# Design review: a minibinder against leucine-rich repeat-containing protein 57

The binder covered a surface of Xenopus laevis leucine-rich repeat-containing protein 57 where a row of strands met a helix near the C-terminus. The strands offered small hydrophobic patches among charged and polar side chains, and the helix presented aromatic and basic residues.

Target sequence: MGNSALKAHIETAQKTGVFQLTDKGLTEFPEDLQRLSGNLRTIDLSSNKIEVVPPMMGKFSLLKSLSLNNNRISRLPDELCKLKKLETLHLNGNQISQLPADFVQLLALKTLNLSGNRLKTLPAQLFKLRNLDVVDLSKNRIQAIPDEVSGLQAIELNLNQNQISQISVNISHCPRLKVLRLEENCLELSMLPPSILSDSQISLLAVEGNLFEIKKLRDLEGYDKYMEKFTATRKKFA

Starting minibinder, 64 residues: MLDDAEVSERLRRAFSGSGSVIVAIRALLRRLRRARASSSGEDAEELRRMERRAQRFLDHLLDD

A model of the two together, with the target as the first chain:
Amino acid sequence: MGNSALKAHIETAQKTGVFQLTDKGLTEFPEDLQRLSGNLRTIDLSSNKIEVVPPMMGKFSLLKSLSLNNNRISRLPDELCKLKKLETLHLNGNQISQLPADFVQLLALKTLNLSGNRLKTLPAQLFKLRNLDVVDLSKNRIQAIPDEVSGLQAIELNLNQNQISQISVNISHCPRLKVLRLEENCLELSMLPPSILSDSQISLLAVEGNLFEIKKLRDLEGYDKYMEKFTATRKKFA
Amino acid sequence: MLDDAEVSERLRRAFSGSGSVIVAIRALLRRLRRARASSSGEDAEELRRMERRAQRFLDHLLDD
């Protein structure tokens, strides 16, 4: 993959606002993209070998979609947090262990995929993002859902394949949370706050593969009320 | 061409799976829009009806 292939992709991106160079073994973020910072709305550099997201990332002020999934990224630069129009961020399949403090500034963010990273806690920055619809945090190392989760605006939260053994009752107070996936974690039945079933907006609670038999959910207060929501939601798909 | 039964099955799979329902619906909408753009007459109208159905469900999920 020589310089001529990169130049052709840059020329196409000048016309479309979309730069896509996937599965090419890139080890560095293409420096030449900086020339397109006032034009690009989409960057897809997924499935490469990139380790460093450089400070120039902050110059892509019109960017709405950034895909860096399946690279080798362990840290995000503070400059990424300047992307005020960013709506979609794919970082799945990297080595990220924490988010920058300024991540709270990504106020346009709607879809965040951080699946298959190295997060040990649910990033508190996410609780400040008012437009967030979908968060995928599956296949991380998260151990608990903290009290601050009530600030989360997401409609869908995927925490499958983590190490969660404790859930704050405040998960029931998330204002828009309808889909909560907690499959393949470390939950005992006693750790499920009954308010998830009786007093929340959650209409899909996926908890298979934990430390209890799934049929035992019927024993929890609020189960019938939850099943009414689940059944009503499922019927809308028919 | 996608029909109503196939749209319903894709939505059910998204709900029953381990992924995002919203992301799956948005992907389905993109497929429907592309198919409609290359269709005419009754086929285009049928695809438009399916698009409206999927869009209403997406709006319901986003609108609370």
């Amino acid at each position: 993959m020589g310089n001529s292939a990169l130049k052709a992709h840059i020329e196409t991106a000048q016309k479309t606002g979309v730069f896509q160079l996937t599965d090419k073994g890139l080890t560095e973020f293409p420096e030449d993209l900086q020339r397109l910072s006032g034009n690009l709305r989409t960057i897809d550099l997924s499935s490469n070998k990139i380790e460093v997201v450089p400070p120039m990332m902050g110059k892509f002020s019109l960017l709405k979609s950034l895909s860096l999934n399946n690279n080798r990224i362990s840290r995000l630069p503070d400059e990424l947090c300047k992307l005020k129009k960013l709506e979609t961020l794919h970082l799945n399949g990297n080595q990220i262990s924490q988010l920058p403090a300024d991540f709270v500034q990504l106020l346009a963010l709607k879809t965040l995929n951080l699946s298959g990273n190295r997060l040990k806690t649910l990033p508190a920055q996410l609780f400040k993002l008012r437009n967030l619809d979908v968060v995928d945090l599956s296949k991380n190392r998260i151990q608990a859902i903290p009290d601050e989760v009530s600030g989360l605006q997401a409609i869908e939260l995927n925490l499958n394949q983590n190490q969660i053994s404790q859930i704050s009752v405040n998960i029931s107070h998330c204002p828009r949370l309808k889909v909560l996936r907690l499959e393949e974690n470390c939950l005992e039945l006693s750790m499920l706050p009954p308010s998830i079933l009786s007093d929340s907006q959650i209409s899909l609670l996926a908890v298979e593969g934990n430390l209890f038999e799934i049929k035992k959910l019927r024993d929890l207060e609020g189960y019938d009320k939850y099943m009414e929501k689940f059944t009503a939601t499922r019927k809308k798909f028919a | 061409m996608l029909d109503d039964a196939e749209v319903s099955e894709r939505l059910r799979r998204a709900f029953s799976g381990s992924g995002s329902v919203i992301v799956a619906i948005r992907a389905l909408l993109r497929r429907l829009r592309r198919a409609r753009a290359s269709s005419s007459g009754e086929d285009a109208e049928e695809l438009r009806r399916m698009e409206r159905r999927a869009q209403r469900f997406l709006d319901h999920l986003l609108d609370d």

All structures were computer models, and the effects on binding were predicted from them, not measured.

In the starting design, Phe15 on the binder's first helix lay against target Leu204, Phe230, Thr233, Arg234 and Phe237. The following loop and the start of the second helix hydrogen-bonded to target Arg181, Asn158 and Glu156, while the third helix reached target Lys178, Lys236 and Phe237. Each trial was made from the running best and compared with it.

## The loop and the helical core

Trial 1 combined S18P, V23L and R26E. In the binder's loop, Ser18 had made a backbone hydrogen bond to target Asn158. On the second helix, Val23 had grazed target Thr111 and Val134, and Arg26 had formed a salt bridge with target Asp133. The calculation slightly favored the set, which became the running best. Pro18 kept the hydrogen bond, Leu23 settled against Thr111 and Val134, and Glu26 made no lasting contact. A stiffer loop or fuller packing may have outweighed the lost salt bridge.

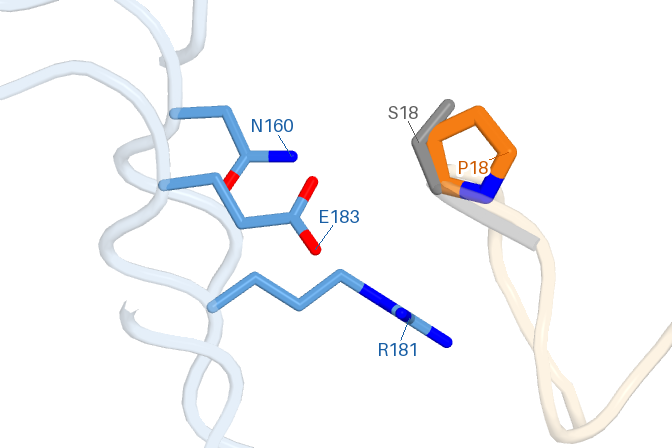
S18P beside target Asn160, Arg181 and Glu183, with the old side chain gray, the new one orange and target residues blue. Each close-up shows one of several predicted models, with close polar atoms joined by dashes; the text goes by what most predictions agree on, which may be fewer bonds.

Trial 2 paired R34E, at a second-helix position with no stable target contact, with F57V on the third helix, where phenylalanine had touched target Thr233, Lys236 and Phe237. The design was predicted to bind better, and both mutations were kept. Val57 touched only Phe237, which now also met binder Val21, Ile25 and Leu61, although binder Arg53 lost its hydrogen bond to that residue's backbone. The smaller side chain plausibly let the target's ring settle between the binder's helices, but neither mutation was tested alone.

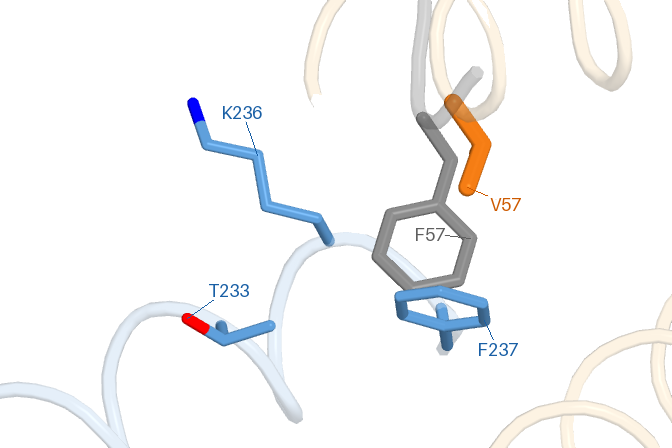
F57V with target Thr233, Lys236 and Phe237.

Trial 3, P18T, replaced the loop proline, whose backbone had bonded to target Asn158 and Arg181. Predicted affinity hardly moved, so proline stayed. Thr18 retained only the Asn158 bond, while binder Leu23 drew away from target Val134 and binder Leu61 from target Phe237. Because this position worked through its backbone, the side chain probably mattered little in this exchange.

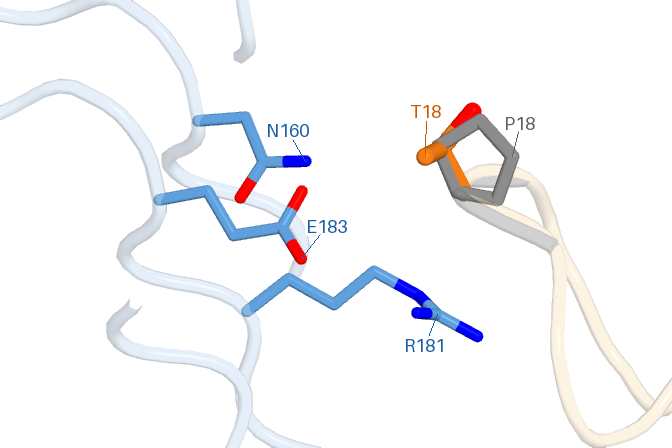
P18T near target Asn160, Arg181 and Glu183.

## The third helix and tail beside target Lys178

In trial 4, L61F changed a third-helix leucine that had rested on target Phe237 and made a backbone hydrogen bond to target Lys178. The mutation was expected to enhance affinity slightly and was carried forward. Phe61 kept both contacts and added packing against target Ile155, Lys178 and Thr233. The ring appeared to span the space between the target's strands and helix, offsetting losses at binder Leu11, Arg53 and His60.

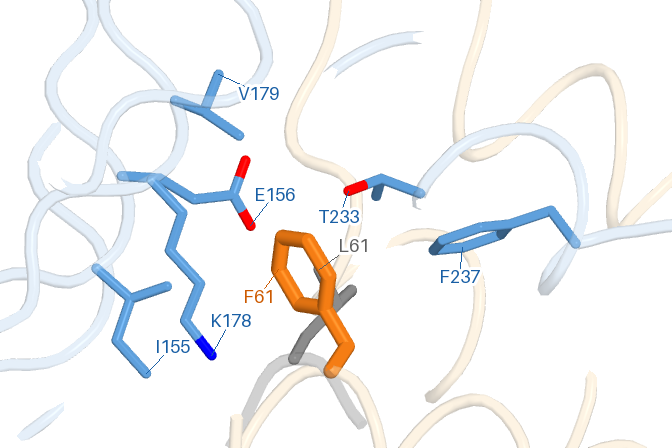
L61F among target Ile155, Lys178, Thr233 and Phe237.

Trial 5 made D64Q at the binder's C-terminus, where aspartate had formed a salt bridge with target Lys178. The calculation had no clear preference, and Asp64 remained. Gln64 lay against the same lysine without the charge pairing, suggesting that a salt bridge at the chain's end was worth little.

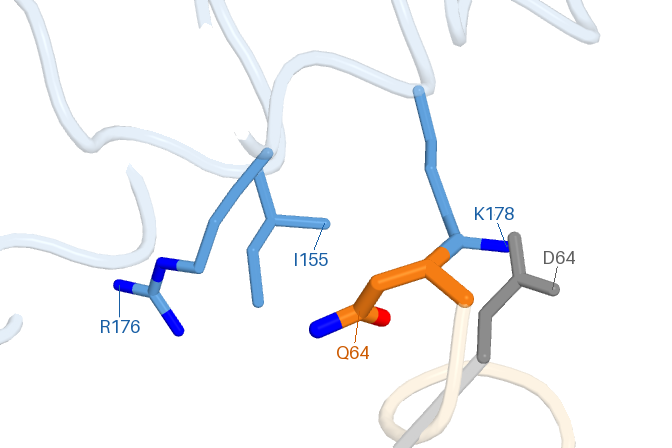
D64Q with target Ile155, Arg176 and Lys178.

Trial 6 joined S8E, at a first-helix serine that had only brushed target Phe237, with F61L, at the ring spanning target Ile155, Lys178, Thr233 and Phe237. This pair was predicted to bind worse and was dropped. Glu8 remained peripheral, while Leu61 packed only against Phe237. Given trial 4, losing the ring was the likely cause, though S8E may have contributed.

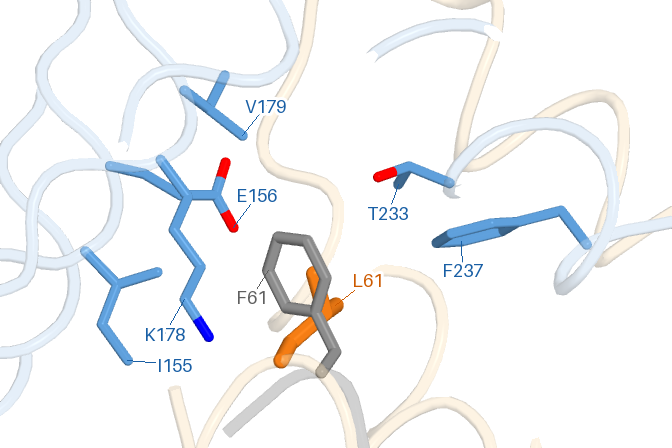
F61L among target Ile155, Lys178, Thr233 and Phe237.

## The flanks of the site

Trial 7 brought together D3T, F15W and F61L. Binder Asp3, near the N-terminus, had no regular partner, Phe15 had lain on target Leu204 and the target helix, and Phe61 had bridged strands and helix. Expected affinity was about the same, and none was adopted. Thr3 stayed free, Trp15 added target Ser203 to the existing contacts, and Leu61 again covered less surface. Tryptophan may have made up for the smaller residue at 61, but its effect was not isolated.

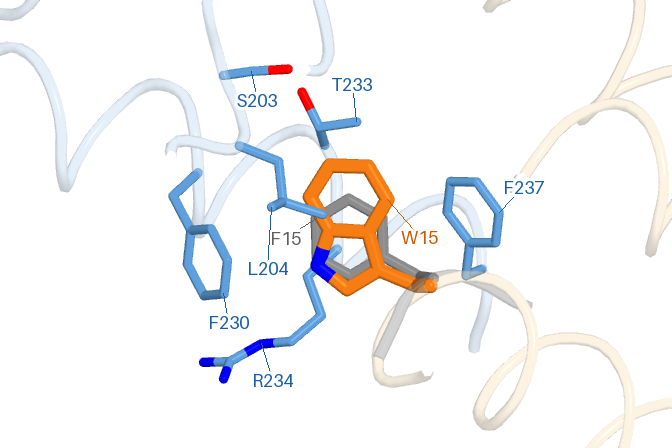
F15W against target Ser203, Leu204, Phe230, Arg234 and Phe237.

Trial 8, L23E, put a charge where the second helix had packed against target Thr111 and Val134. The calculation neither favored nor disfavored it, and Leu23 was retained. Glu23 only skimmed those residues and target His90. This edge of the site was probably open enough to solvent to tolerate a carboxylate.

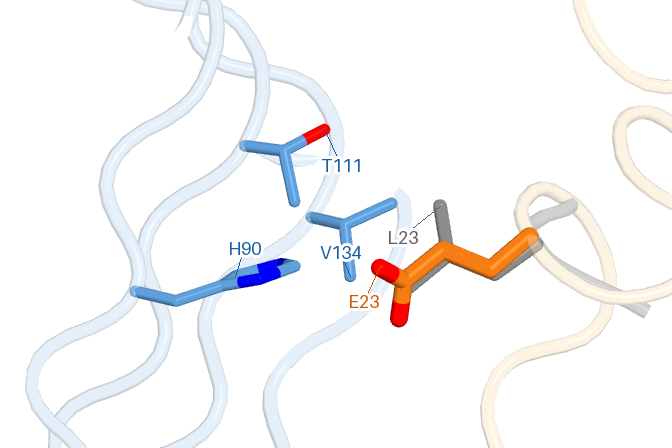
L23E beside target His90, Thr111 and Val134.

## Around target Phe237

Trial 9 introduced V57W at the third-helix valine that had touched target Phe237. The variant was predicted to bind far worse and was set aside. Trp57 contacted target Lys236 and Phe237, but binder Val21 lost its packing against target Glu156 and Phe237, and binder Phe61 its packing against target Lys178. The bulky indole probably crowded the space that Phe237 occupied, consistent with trial 2.

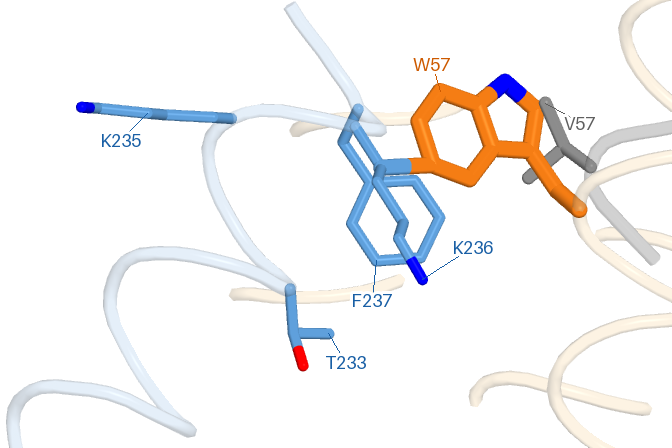
V57W with target Thr233, Lys236 and Phe237.

In trial 10, V57Q replaced the same valine beside target Phe237 with a polar residue. This was expected to reduce affinity, so valine stayed. Gln57 touched target Lys236 and Phe237 and hydrogen-bonded to the Lys236 backbone. Elsewhere, binder Phe61 left target Thr233, and binder Arg12 approached the similarly charged target Arg234. The added hydrogen bond apparently could not repay the cost of a longer, polar side chain in a hydrophobic cluster.

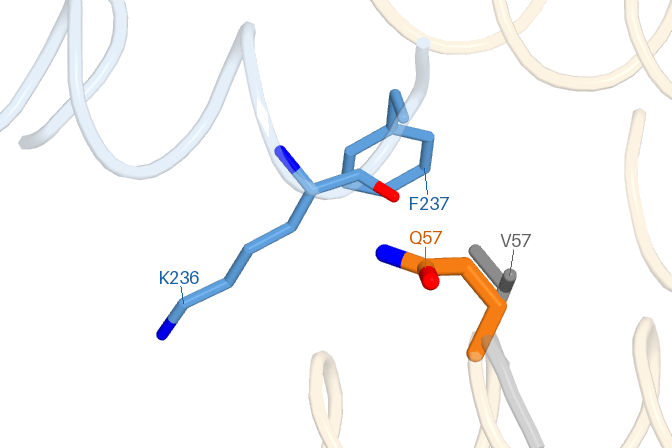
V57Q next to target Lys236 and Phe237.

Trial 11, F15L, removed the first-helix ring from target Leu204, Phe230, Thr233, Arg234 and Phe237. Predicted binding was essentially unchanged, and the running best kept Phe15. Leu15 still reached Leu204, Arg234 and Phe237, and binder Leu11 moved onto Phe237. Hydrophobic character seemed to be enough here, even without a ring.

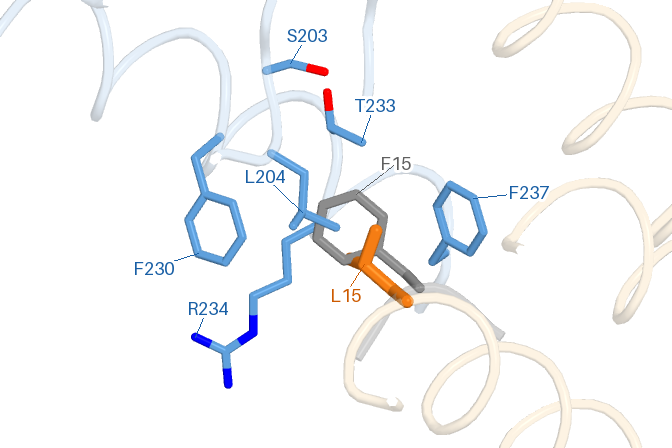
F15L against target Leu204, Phe230, Thr233, Arg234 and Phe237.

Trial 12 made F61E, where the binder's ring had sat among target Ile155, Lys178, Thr233 and Phe237. The calculation strongly disfavored it, and it was discarded. Glu61 lost that packing and lay close to target Glu156, while binder Phe15 slipped off target Phe230 and Arg234. Charge repulsion and an emptied hydrophobic site probably acted together, in contrast to the tolerated glutamate at binder position 23.

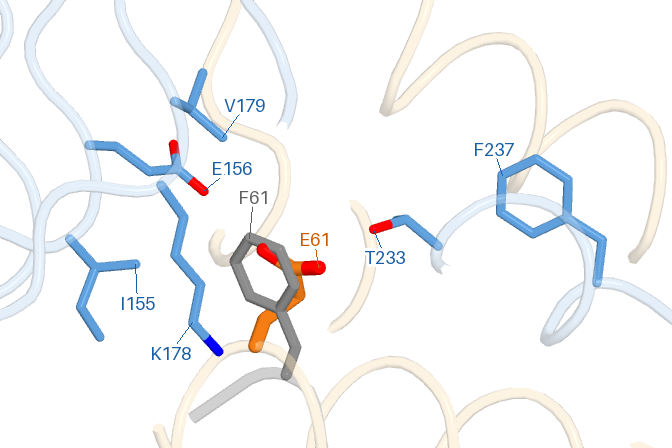
F61E among target Ile155, Glu156, Lys178 and Phe237.

## Between target Ile155, Glu156 and the helix

Trial 13 combined V21H and L62E. On the second helix, Val21 had packed against target Glu156 and Phe237 and bonded to Glu156 through its backbone. On the third, Leu62 had lightly touched target Ile155 and Lys178. The pair was predicted to bind worse and was not kept. His21 held the hydrogen bond and the Phe237 contact but no longer packed against Glu156, and Glu62 merely grazed Lys178. Histidine may have fitted poorly, or glutamate may have been ill suited to the surface at Ile155.

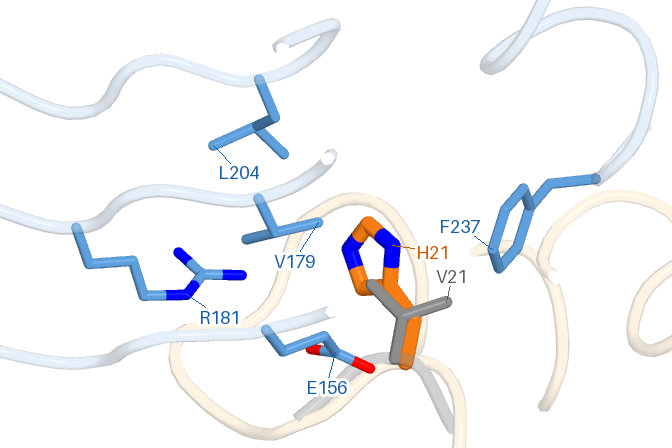
V21H with target Glu156, Arg181, Leu204 and Phe237.

Trial 14, L62F, enlarged the leucine that had just reached target Ile155 and Lys178. It was slightly favored by the calculation and entered the running best. Phe62 lay against target Asp133 and Ile155, and binder Arg53 and His60 gained hydrogen bonds to target Ala238 and Lys178, respectively. The ring's longer reach likely helped, tempered by contacts lost at binder Val21 and Phe61.

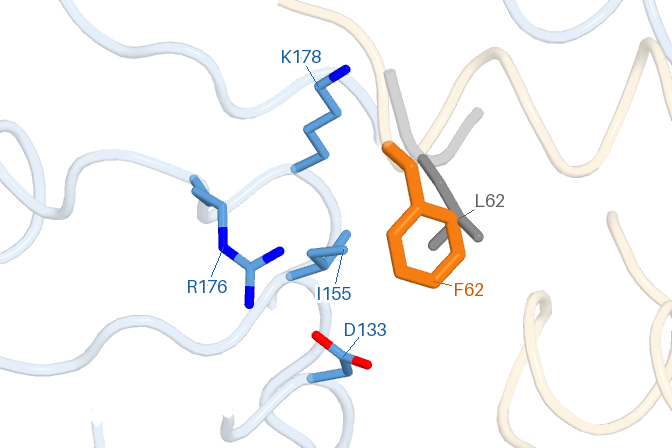
L62F beside target Asp133, Ile155, Arg176 and Lys178.

Trial 15 made L11F on the first helix, where leucine had rested against target Phe237. No appreciable change in affinity was predicted, and Leu11 stayed. Phe11 met the same target ring, as did binder Ala14, so the extra bulk seemed to offer little that leucine had not supplied.

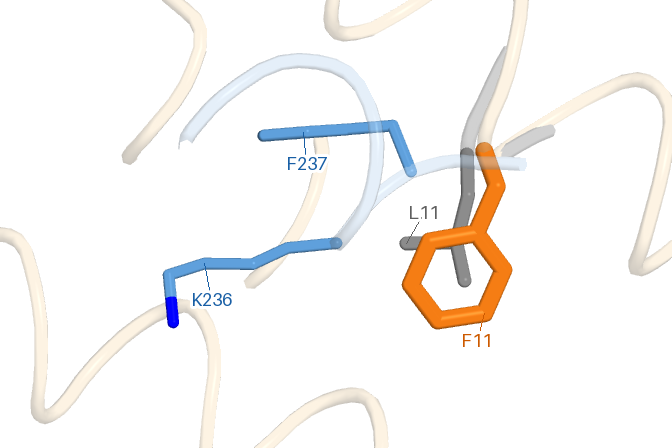
L11F near target Lys236 and Phe237.

Trial 16 comprised G17Y, I22L and D63E. Gly17 in the loop and Asp63 in the tail had made backbone hydrogen bonds to target Arg181 and Lys178, respectively. Ile22 on the second helix had covered target Val134, Ile155 and Glu156 and bonded to Glu156. The set was expected to reduce affinity and was dropped. The new residues preserved all these contacts, leaving the result unexplained. The loop may have needed glycine's flexibility, or the strand surface isoleucine's shape.

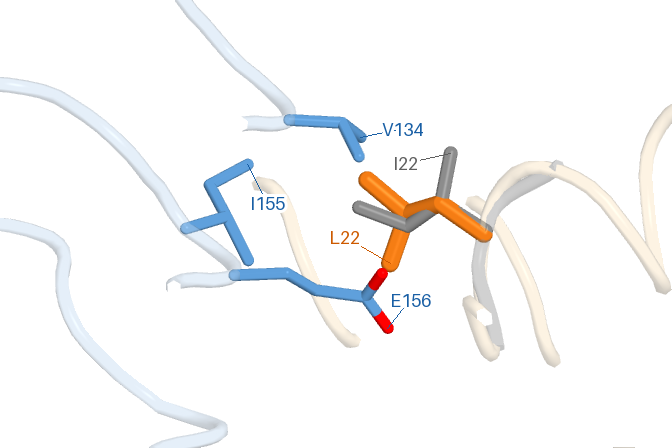
I22L against target Val134, Ile155 and Glu156.

Trial 17 coupled L11F with V21A. Both original residues had touched target Phe237, and Val21 had also bonded to target Glu156. The calculation disfavored the pair, leaving the running best unchanged. Those contacts survived, but binder Phe15 lost its packing against target Leu204, as did binder Phe61 against target Lys178. Since L11F alone had been neutral, V21A was the likely cause, perhaps because alanine underfilled the space beside Phe237.

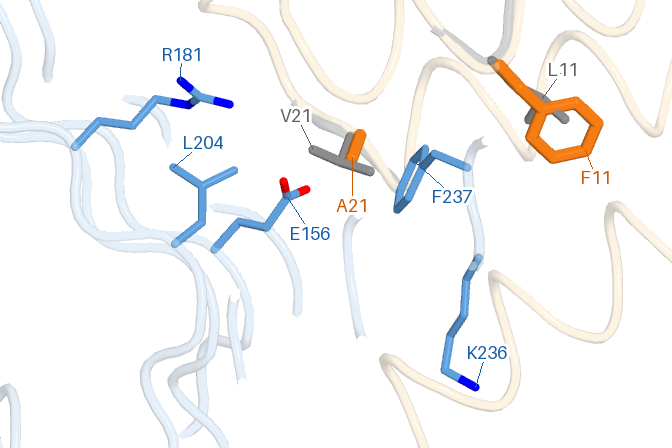
V21A and L11F with target Glu156, Leu204, Lys236 and Phe237.

Trial 18 combined F15L, P18R and F61N. Binder Phe15 had lain on target Leu204 and the target helix, Pro18 had bonded to target Asn158 and Arg181, and Phe61 had touched target Ile155, Lys178 and Phe237. Predicted binding was far worse, and the mutations were rejected. The binder could not be placed reliably, so no new contacts could be read. F15L alone had been tolerated, which cast suspicion on the polar Asn61, on Arg18 near target Arg181, or on the combination.

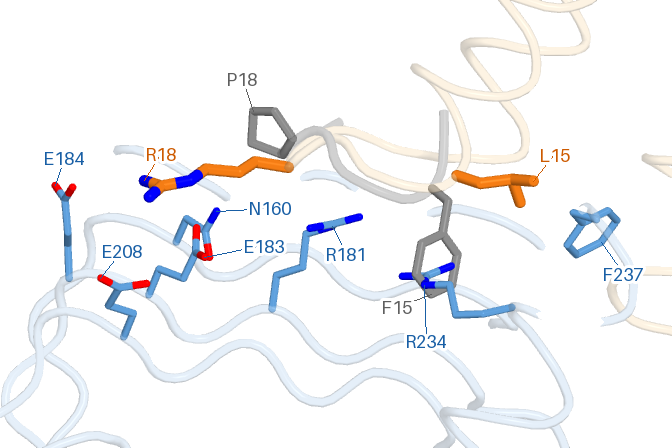
F15L and P18R with target Asn160, Arg181, Glu183, Arg234 and Phe237.

## The interface as a whole

The best design came from trial 14 and carried S18P, V23L, R26E, R34E, F57V, L61F and L62F. It was predicted to bind far better than the start, and its interface was modelled with confidence.

Final sequence: MLDDAEVSERLRRAFSGPGSVILAIEALLRRLREARASSSGEDAEELRRMERRAQRVLDHFFDD

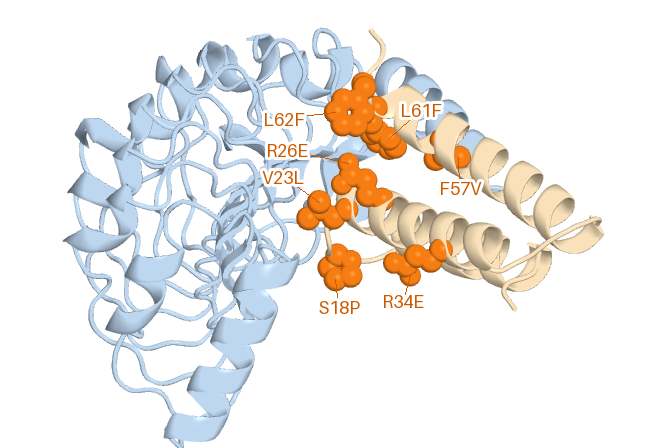
The final complex, with the target pale blue, the binder pale orange and side chains that differ from the start as orange spheres.

The predictions favored a binder that enclosed target Phe237 in hydrophobic side chains, with compact valines at binder positions 21 and 57, phenylalanine at 61, and support from Leu11, Phe15 and Ile25. Positions 11 and 15 accepted either leucine or an aromatic ring, while phenylalanine at 62 gave a slight gain beside target Ile155. The binder's stretch from Gly17 to Ile22 supplied mostly backbone hydrogen bonds to target Glu156, Asn158 and Arg181, with tentative support for keeping both that glycine and that isoleucine. Binder positions 23 and 64 tolerated changes of charge. The calculation disfavored bulky or polar residues at 57, probably alanine and possibly histidine at 21, and, strongly, a negative charge at 61 next to target Glu156.